Reading an antibody interface with ClpS, one mutation at a time

The target was the ATP-dependent Clp protease adaptor ClpS: MLKRVLATTLPDTDVEALQRALNERLPRYAVILYNDDYHAMDYVVEALVKSVPDLIVEEAVGIMFEAHNTGSAVVIVCLLEQAELYRDRIQSYGLGAGIKKE

The starting binder was an antibody Fv: VH: QVQLVQSGAEVKKPGASVKVSCKASGYTPTISFIEWVRQAPRQGLEWMGEIYLGTDYVRLNQKFKDRVTMTRDTSTSTVYMELSSLRSEDTAVYYCARKELGRGFNYWGQGTLVTVSS VL: DIVMTQTPLSLSVTPGQPASISCRSSQSLLLKDGTNYLYWYLHKPGQPPQLLIYEASNRYSGVPDRFSGSGSGTDFTLKISRVEAEDVGVYYCMQQMATPLTFGGGTKVEIK

Co-folded model of the target and the binder:
């Protein structure tokens, strides 16, 4: 009875902690933007912020600037399924994008 | 209210350079693109390039790539466009404009006449 | 470069009558999210250009509702439902998708 009562009062807290630990072990993937000299700066920025909801404009500008200067830039690091979604969204704007396992 | 105030008219000889300033007055967001557009006599509008005010990132029309330099001075809220190796074909009114993300060129300077003559 | 072609080159309009300006791009300006990177500007004599329409169909702040933009992909139209004397000037379409950013050749609107 005591273990069942404790289980019913603790499961959400324990589940959240376990889910966090599992997520920390899953491999991460970098979403990569490749340099694009064809599209306008605000087009690239809008494509990035529309593709990756967690990006803000300042971050997107920095990503674009790095891709221009070095050939590529990391957009975001996330789990595989989300990285594939973001890569596909960025590609739908006609921009070069890929993923790379961290 | 945002205003873009440009430097005054210039007369130059072929082969010289010109540096046009564009100063934001009033209230200017730090996240802005400044565009440069020119219009030669009896011609349409021609985009020259743009600068992002946050990081000095510049995109240029390839037509001008080797002759145009764009810079900023954040302490004075001023952007500069320098065009070198001037030719008579560079005689034009030069405009700066602010591009707001997703809106286009929503604020324009008054224009700067540059005359290139021998 | 994306070529922007405007027609007509000039337009002489009786006051109060409608006007229509066509703009064609050499490449589609439509993105998969439904946005068209097409913009309209008015250049009045003695003034700098001013923004009228952004993203093909949205009126910029302070632009009268007699101005409307429409179209998608490669074919765009600016309409003025009732031309007024203050509407005189040269109208330019512009693509802001790809560098270099390019304007149409302009359409001069006059009152006759």
């Amino acid at each position: 009875m005591l273990k069942r009562v404790l289980a019913t009062t603790l499961p959400d807290t324990d589940v959240e902690a376990l889910q966090r630990a599992l997520n920390e072990r899953l491999p991460r993937y970098a979403v990569i933007l490749y340099n694009d000299d064809y599209h306008a700066m605000d087009y690239v920025v809008e494509a990035l912020v529309k593709s990756v909801p967690d990006l803000i404009v300042e971050e997107a500008v920095g990503i674009m600037f790095e891709a221009h200067n070095t050939g590529s830039a990391v957009v975001i690091v996330c789990l595989l399924e989300q990285a594939e979604l973001y890569r596909d969204r960025i590609q739908s704007y006609g921009l070069g994008a890929g993923i790379k396992k961290e | 209210q945002v205003q873009l105030v440009q430097s005054g008219a210039e007369v130059k000889k072929p082969g010289a350079s010109v540096k046009v300033s564009c100063k934001a007055s009033g209230y200017t967001p730090t996240i802005s693109f400044i565009e440069w557009v020119r219009q030669a006599p009896r011609q349409g509008l021609e985009w020259m390039g743009e600068i992002y005010l946050g990081t000095d990132y510049v995109r240029l029309n390839q037509k001008f790539k080797d002759r145009v330099t764009m810079t900023r001075d954040t302490s004075t809220s001023t952007v500069y466009m320098e065009l070198s190796s001037l030719r008579s074909e560079d005689t034009a009114v030069y405009y700066c404009a602010r591009k707001e993300l997703g809106r286009g060129f929503n604020y324009w300077g008054q224009g700067t006449l540059v005359t290139v003559s021998s | 470069d994306i070529v922007m072609t405007q027609t007509p080159l000039s337009l002489s309009v009786t006051p109060g009558q409608p006007a229509s300006i066509s703009c064609r791009s050499s490449q589609s300006l439509l993105l998969k999210d439904g946005t068209n990177y097409l913009y309209w500007y008015l250049h009045k004599p003695g003034q700098p250009p001013q923004l009228l329409i952004y993203e093909a169909s949205n009126r910029y702040s302070g632009v009268p509702d007699r101005f409307s933009g429409s179209g998608s992909g490669t074919d765009f139209t600016l309409k003025i439902s009732r031309v007024e004397a203050e509407d005189v000037g040269v109208y330019y379409c512009m693509q802001q998708m790809a560098t270099p950013l390019t304007f149409g050749g302009g359409t001069k609107v006059e009152i006759k």

The site on ClpS combined a loop running from Asp36 to Ala40 with neighbouring helices. These presented hydrophobic side chains such as Met41, Met64 and Phe65 alongside the charged Asp42, Glu46 and Lys50. Below, binder residues are tagged HC for heavy chain or LC for light chain, untagged residues belong to ClpS, and numbering is sequential along each chain. All structures and outcomes here were predicted by computation, and none was tested in the lab.

With HC E50W introduced in CDR-H2, predicted affinity fell below that of the starting design. The glutamate had rested against Met41, whereas the tryptophan lay against Phe65. Meanwhile HC Tyr57 lost Met41, Met64 and His68, suggesting that the bulky ring made its contact at a neighbour's expense. The starting design remained the current lead.

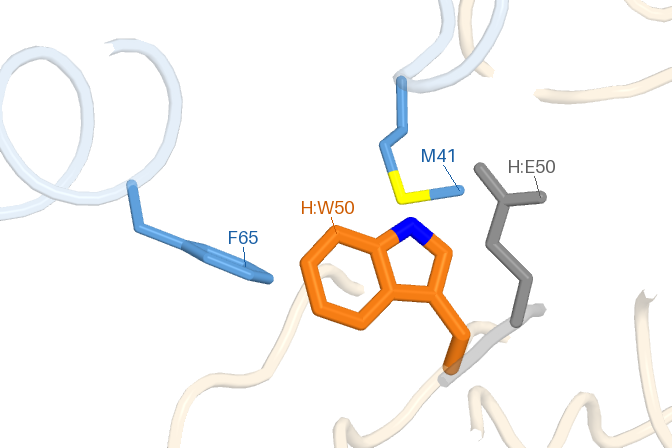
HC E50W is shown with Met41 and Phe65, with the old side chain gray, the new one orange and target residues blue. These views use one predicted model apiece and draw its polar contacts as dashes; a bond that most other predictions lack is treated as absent in the text.

Following LC M97F in CDR-L3, the binder was expected to hold ClpS more tightly. The methionine had packed against Tyr43 and formed a backbone hydrogen bond with Ala40. Phenylalanine kept both and also reached Tyr38 and His39, probably because a flat, rigid ring suited this aromatic cluster. This candidate became the current lead.

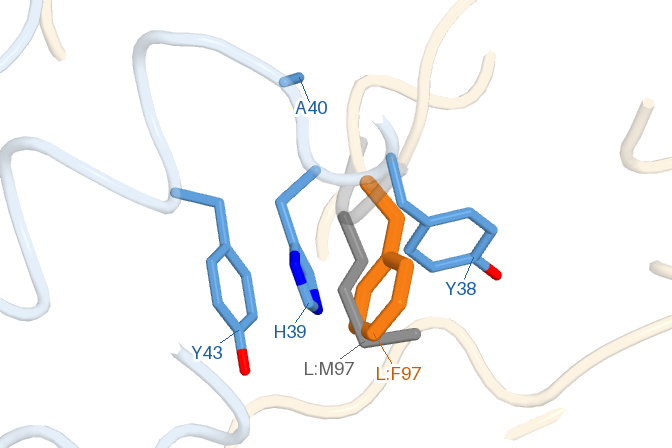
LC M97F is shown with Tyr38, His39, Ala40 and Tyr43.

The LC F97L candidate gave a predicted loss of affinity. Leucine retained His39, Tyr43 and the bond to Ala40, but no longer touched Tyr38. Hydrophobicity alone seemed a poor substitute for the reach of the ring, and the phenylalanine stayed.

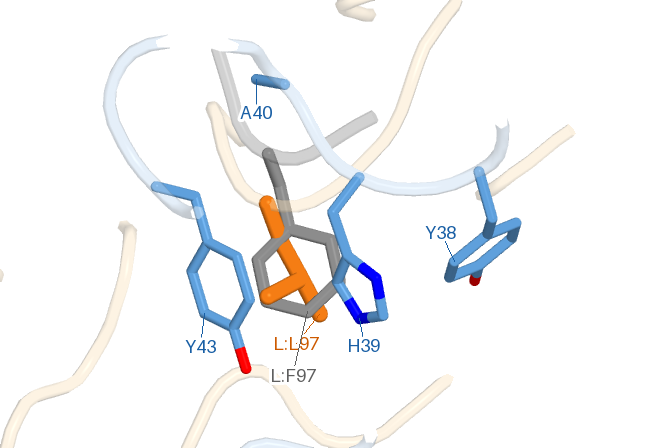
LC F97L is shown with Tyr38, His39, Ala40 and Tyr43.

HC S32Y, in CDR-H1, appeared beneficial to modelled binding. Neither serine nor tyrosine made lasting contact with ClpS, so the effect was presumably indirect, perhaps through the seating of the heavy-chain loops. New hydrogen bonds ran from the backbone of HC Asp56 to Asn69 and from that of HC Val58 to His68, although some packing against Val57 and Val61 was lost. The mutation joined LC M97F in the current lead.

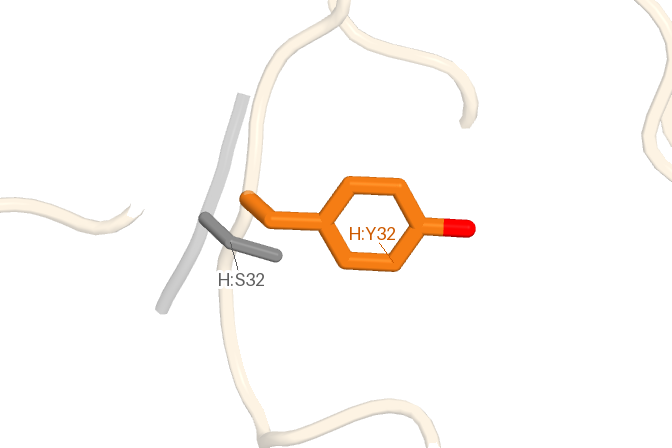
HC S32Y is shown with no target residue near enough to draw.

The computed outcome of LC F97K was a large loss of binding. The backbone bond to Ala40 and the packing against Tyr43 survived, but the contacts with Tyr38 and His39 did not. A flexible, charged side chain was probably ill suited to covering those rings.

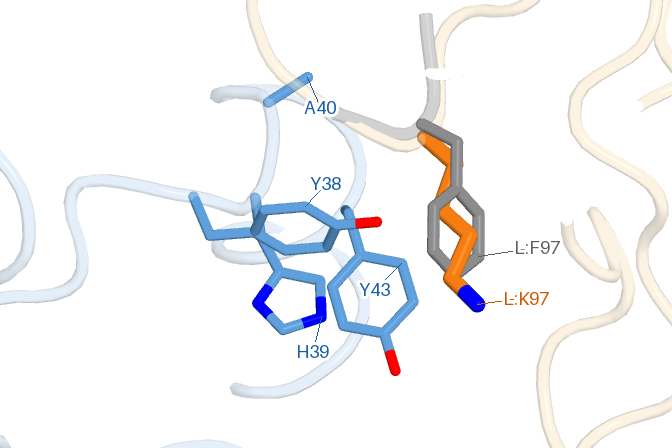
LC F97K is shown with Tyr38, His39, Ala40 and Tyr43.

Carrying LC Y37W in CDR-L1, the binder was predicted to be weaker than the current lead. The tyrosine had lain against Asp42 and Tyr43 while hydrogen bonding to Glu46. Tryptophan touched the same residues without that bond, which suggested that a well-placed hydroxyl was worth more here than a larger ring.

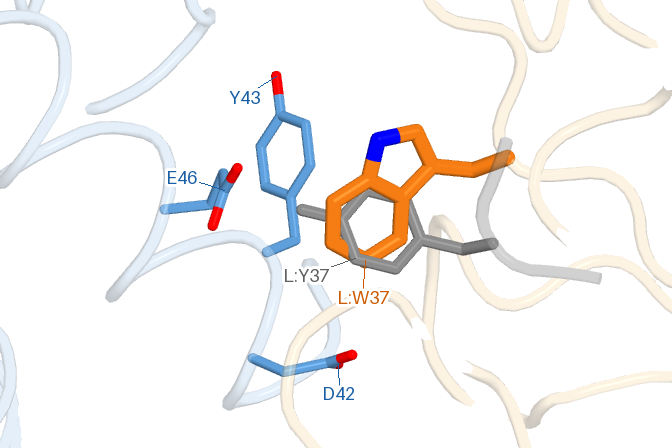
LC Y37W is shown with Asp42, Tyr43 and Glu46.

With HC L101N introduced in CDR-H3, predicted affinity fell sharply. The leucine had nestled against Met41 and Asp42. No reliable bound structure emerged for the asparagine candidate, so its contacts could not be compared. Losing hydrophobic cover for Met41 was a plausible cause, but only a guess.

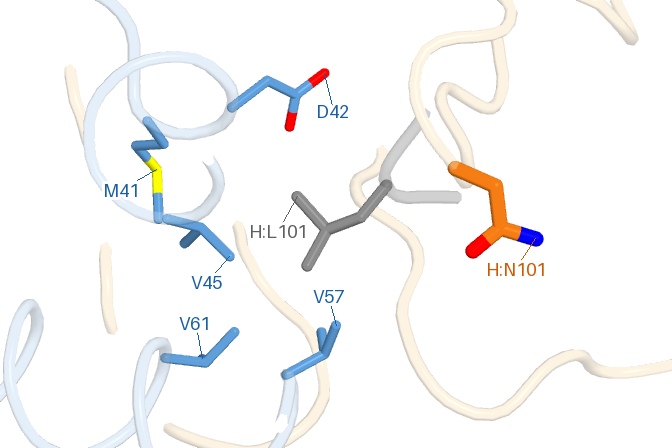
HC L101N is shown with Met41, Asp42, Val45, Val57 and Val61.

Following HC Y57I in CDR-H2, the binder was expected to bind far less tightly. The tyrosine had spanned Met64, Phe65 and His68, while isoleucine reached only Phe65. The nearby backbone bonds to His68 and Asn69 also disappeared, as though the short, branched side chain could not hold this loop along the helix.

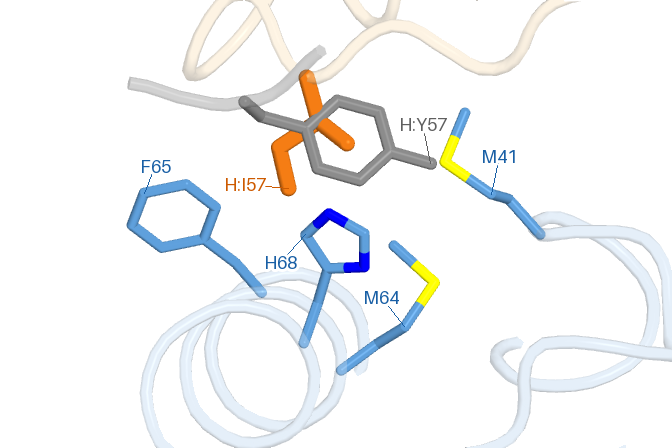
HC Y57I is shown with Met41, Met64, Phe65 and His68.

The HC E50I candidate showed a large predicted loss of affinity. In the current lead the glutamate only grazed Met41, and isoleucine actually packed against it more fully. However, HC Tyr57 lost Met64 and HC Asp56 lost its bond to Asn69. The glutamate may have mattered mainly for keeping the rest of CDR-H2 in position.

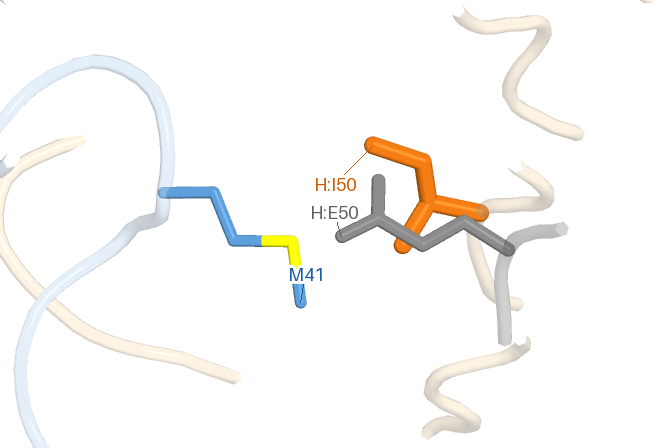
HC E50I is shown with Met41.

HC Y57F appeared detrimental to modelled binding. Phenylalanine kept Met64, Phe65 and His68 and added Met41, so its own contacts did not explain the drop. Removing the hydroxyl may have shifted its surroundings, since HC Phe33 parted from Phe65 and the bond from HC Asp56 to Asn69 was lost.

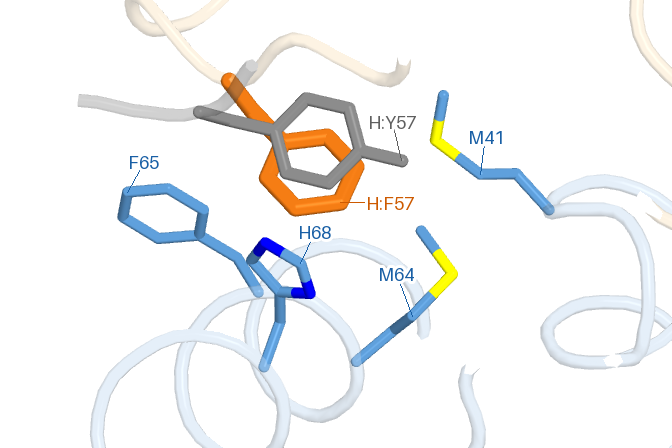
HC Y57F is shown with Met41, Met64, Phe65 and His68.

The predicted outcome of LC A98L, in CDR-L3, was a steep loss of binding. Alanine had touched Tyr38, and leucine extended that contact to His39. Across the interface, though, HC Phe33 and HC Tyr52 both lost Phe65. Extra bulk against the target loop may have tilted the whole Fv.

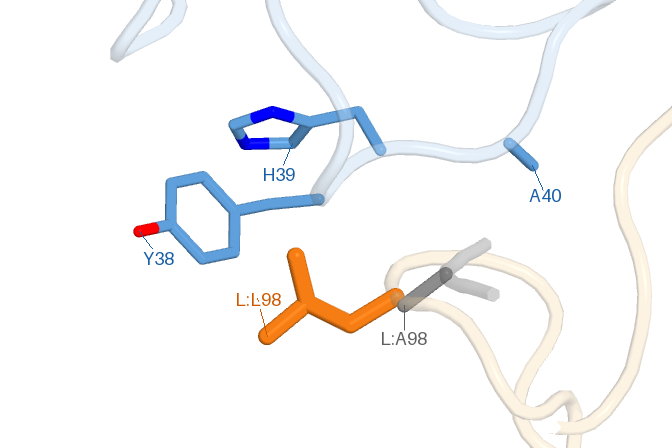
LC A98L is shown with Tyr38, His39 and Ala40.

Carrying LC Q96K, also in CDR-L3, the binder was computed to be much weaker than the current lead. The glutamine had only brushed Ala40 and Asp42, whereas lysine formed a salt bridge with Asp42. That looked attractive, but the CDR-H2 backbone bonds to His68 and Asn69 vanished. The new pairing probably could not repay the cost of burying a charge and disturbing the fit.

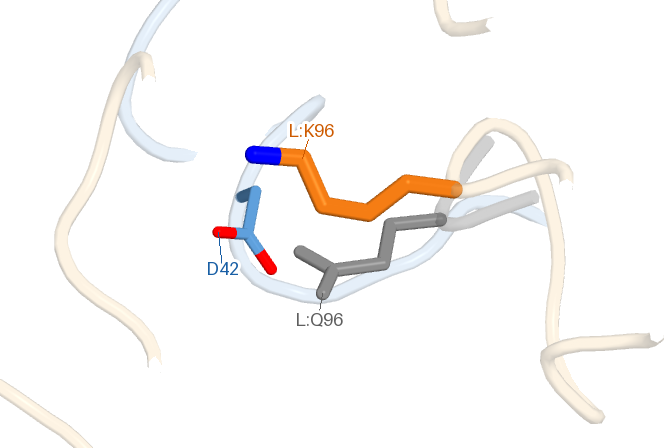
LC Q96K is shown with Asp42.

With LC F97L introduced again, now alongside HC S32Y, predicted affinity fell a long way. As before, leucine kept His39, Ala40 and Tyr43 and gave up Tyr38. This time the heavy-chain bonds to His68 and Asn69 went too, which might explain the heavier penalty.

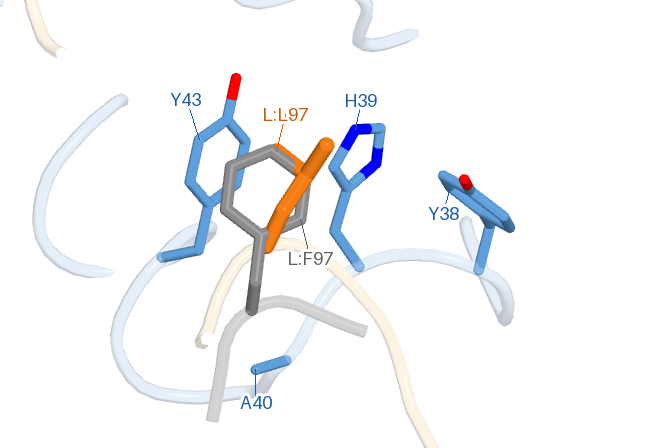
LC F97L is shown in this background with Tyr38, His39, Ala40 and Tyr43.

Following HC D56P in CDR-H2, the binder was expected to grip ClpS more tightly. The aspartate had bonded to Asn69 through its backbone, and proline preserved that bond. Proline restricts backbone motion, so it may have steadied the loop in its bound shape. The light chain also gained contacts, with LC Leu31 reaching Ala47, LC Thr99 touching Ala40 and LC Tyr37 bonding to the Asp42 backbone. This candidate became the current lead.

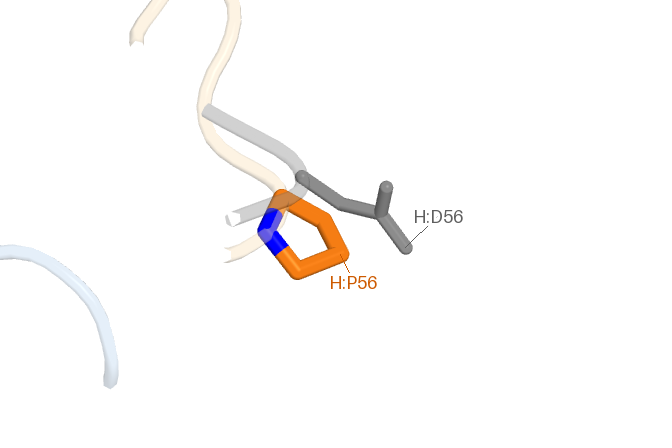
HC D56P is shown with no target residue near enough to draw.

The HC E50L candidate brought a large predicted drop in affinity. The glutamate had been resting against Met41, and leucine made no stable contact with ClpS. HC Tyr57 again lost Met64, and the backbone bonds to His68 and Asn69 broke. HC Glu35 also came close to Asp42, and LC Glu55 to Glu46, probably adding repulsion.

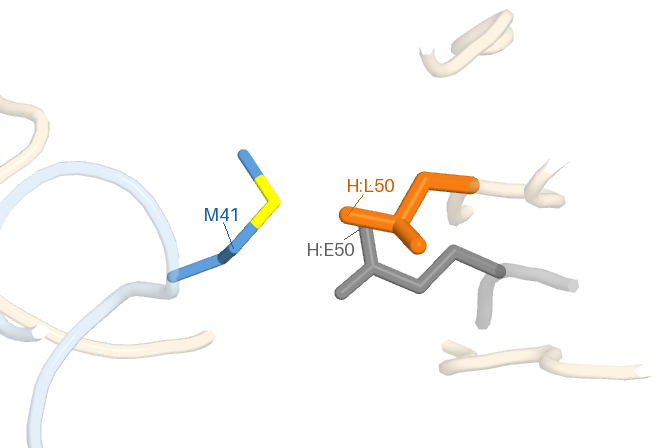
HC E50L is shown with Met41.

HC E50W, repeated on the current lead, appeared strongly detrimental to modelled binding. Here tryptophan kept the contact with Met41 and added Phe65, yet HC Tyr57 lost Met64 and HC Pro56 lost its bond to Asn69. Once more, replacing the glutamate seemed to unsettle CDR-H2.

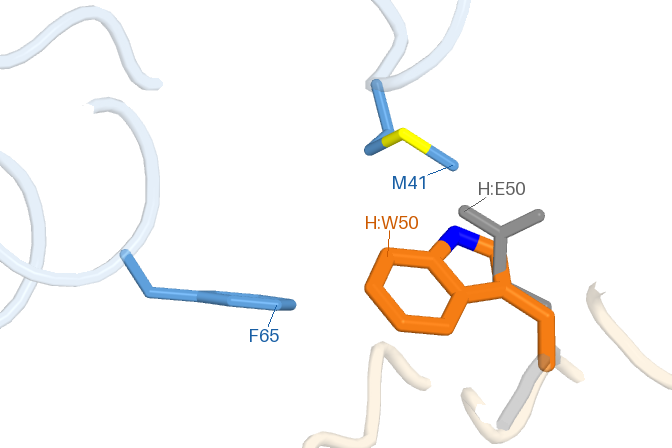
HC E50W is shown with Met41 and Phe65, with the old binder laid onto the new pose.

The computed outcome of HC F33L, in CDR-H1, was a large loss of binding. Phenylalanine had bridged Met41 and Phe65, while leucine held only Met41. HC Tyr52 also moved off Phe65 and the bond to Asn69 disappeared, suggesting that the ring helped organize the aromatic packing around Phe65.

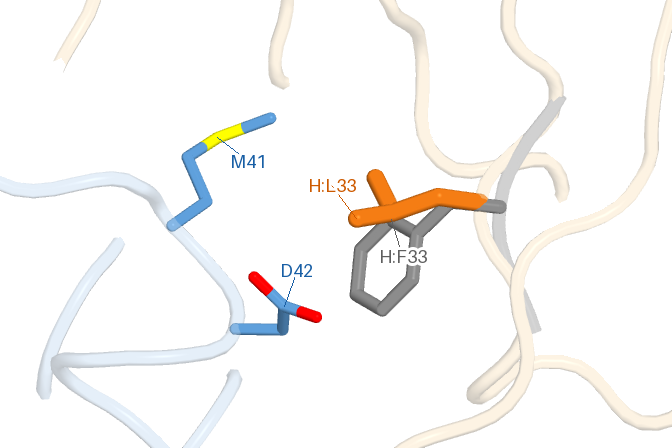
HC F33L is shown with Met41 and Asp42, with the old binder laid onto the new pose.

The best design overall combined LC M97F + HC S32Y + HC D56P. It was predicted to bind far better than the starting design, and its interface was modelled with confidence.

Its sequence was: VH: QVQLVQSGAEVKKPGASVKVSCKASGYTPTIYFIEWVRQAPRQGLEWMGEIYLGTPYVRLNQKFKDRVTMTRDTSTSTVYMELSSLRSEDTAVYYCARKELGRGFNYWGQGTLVTVSS VL: DIVMTQTPLSLSVTPGQPASISCRSSQSLLLKDGTNYLYWYLHKPGQPPQLLIYEASNRYSGVPDRFSGSGSGTDFTLKISRVEAEDVGVYYCMQQFATPLTFGGGTKVEIK

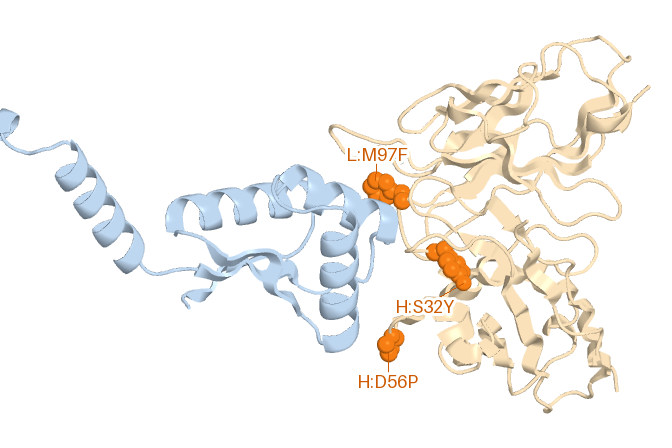
The whole final complex is shown with ClpS pale blue, the binder pale orange and the side chains that differ from the start as orange spheres.

Taken together, the predictions favored aromatic side chains at the main packing positions: phenylalanine at LC 97 against Tyr38, His39 and Tyr43, phenylalanine at HC 33 across Met41 and Phe65, and tyrosine at HC 57 along Met64, Phe65 and His68. They also favored a hydrophobic leucine at HC 101 beside Met41 and a hydrogen-bonding tyrosine at LC 37 facing Glu46. Tyrosine at HC 32, proline at HC 56 and glutamate at HC 50 seemed to play supporting roles, helping the CDR-H2 backbone meet His68 and Asn69.

The predictions disfavored aliphatic replacements for the packing rings, hydrophobic residues at HC 50, added bulk at LC 37 or LC 98, and lysine at LC 96 or LC 97. Against this target, an extra local contact was repeatedly a poor trade when it loosened CDR-H2 from the helix bearing Met64, His68 and Asn69.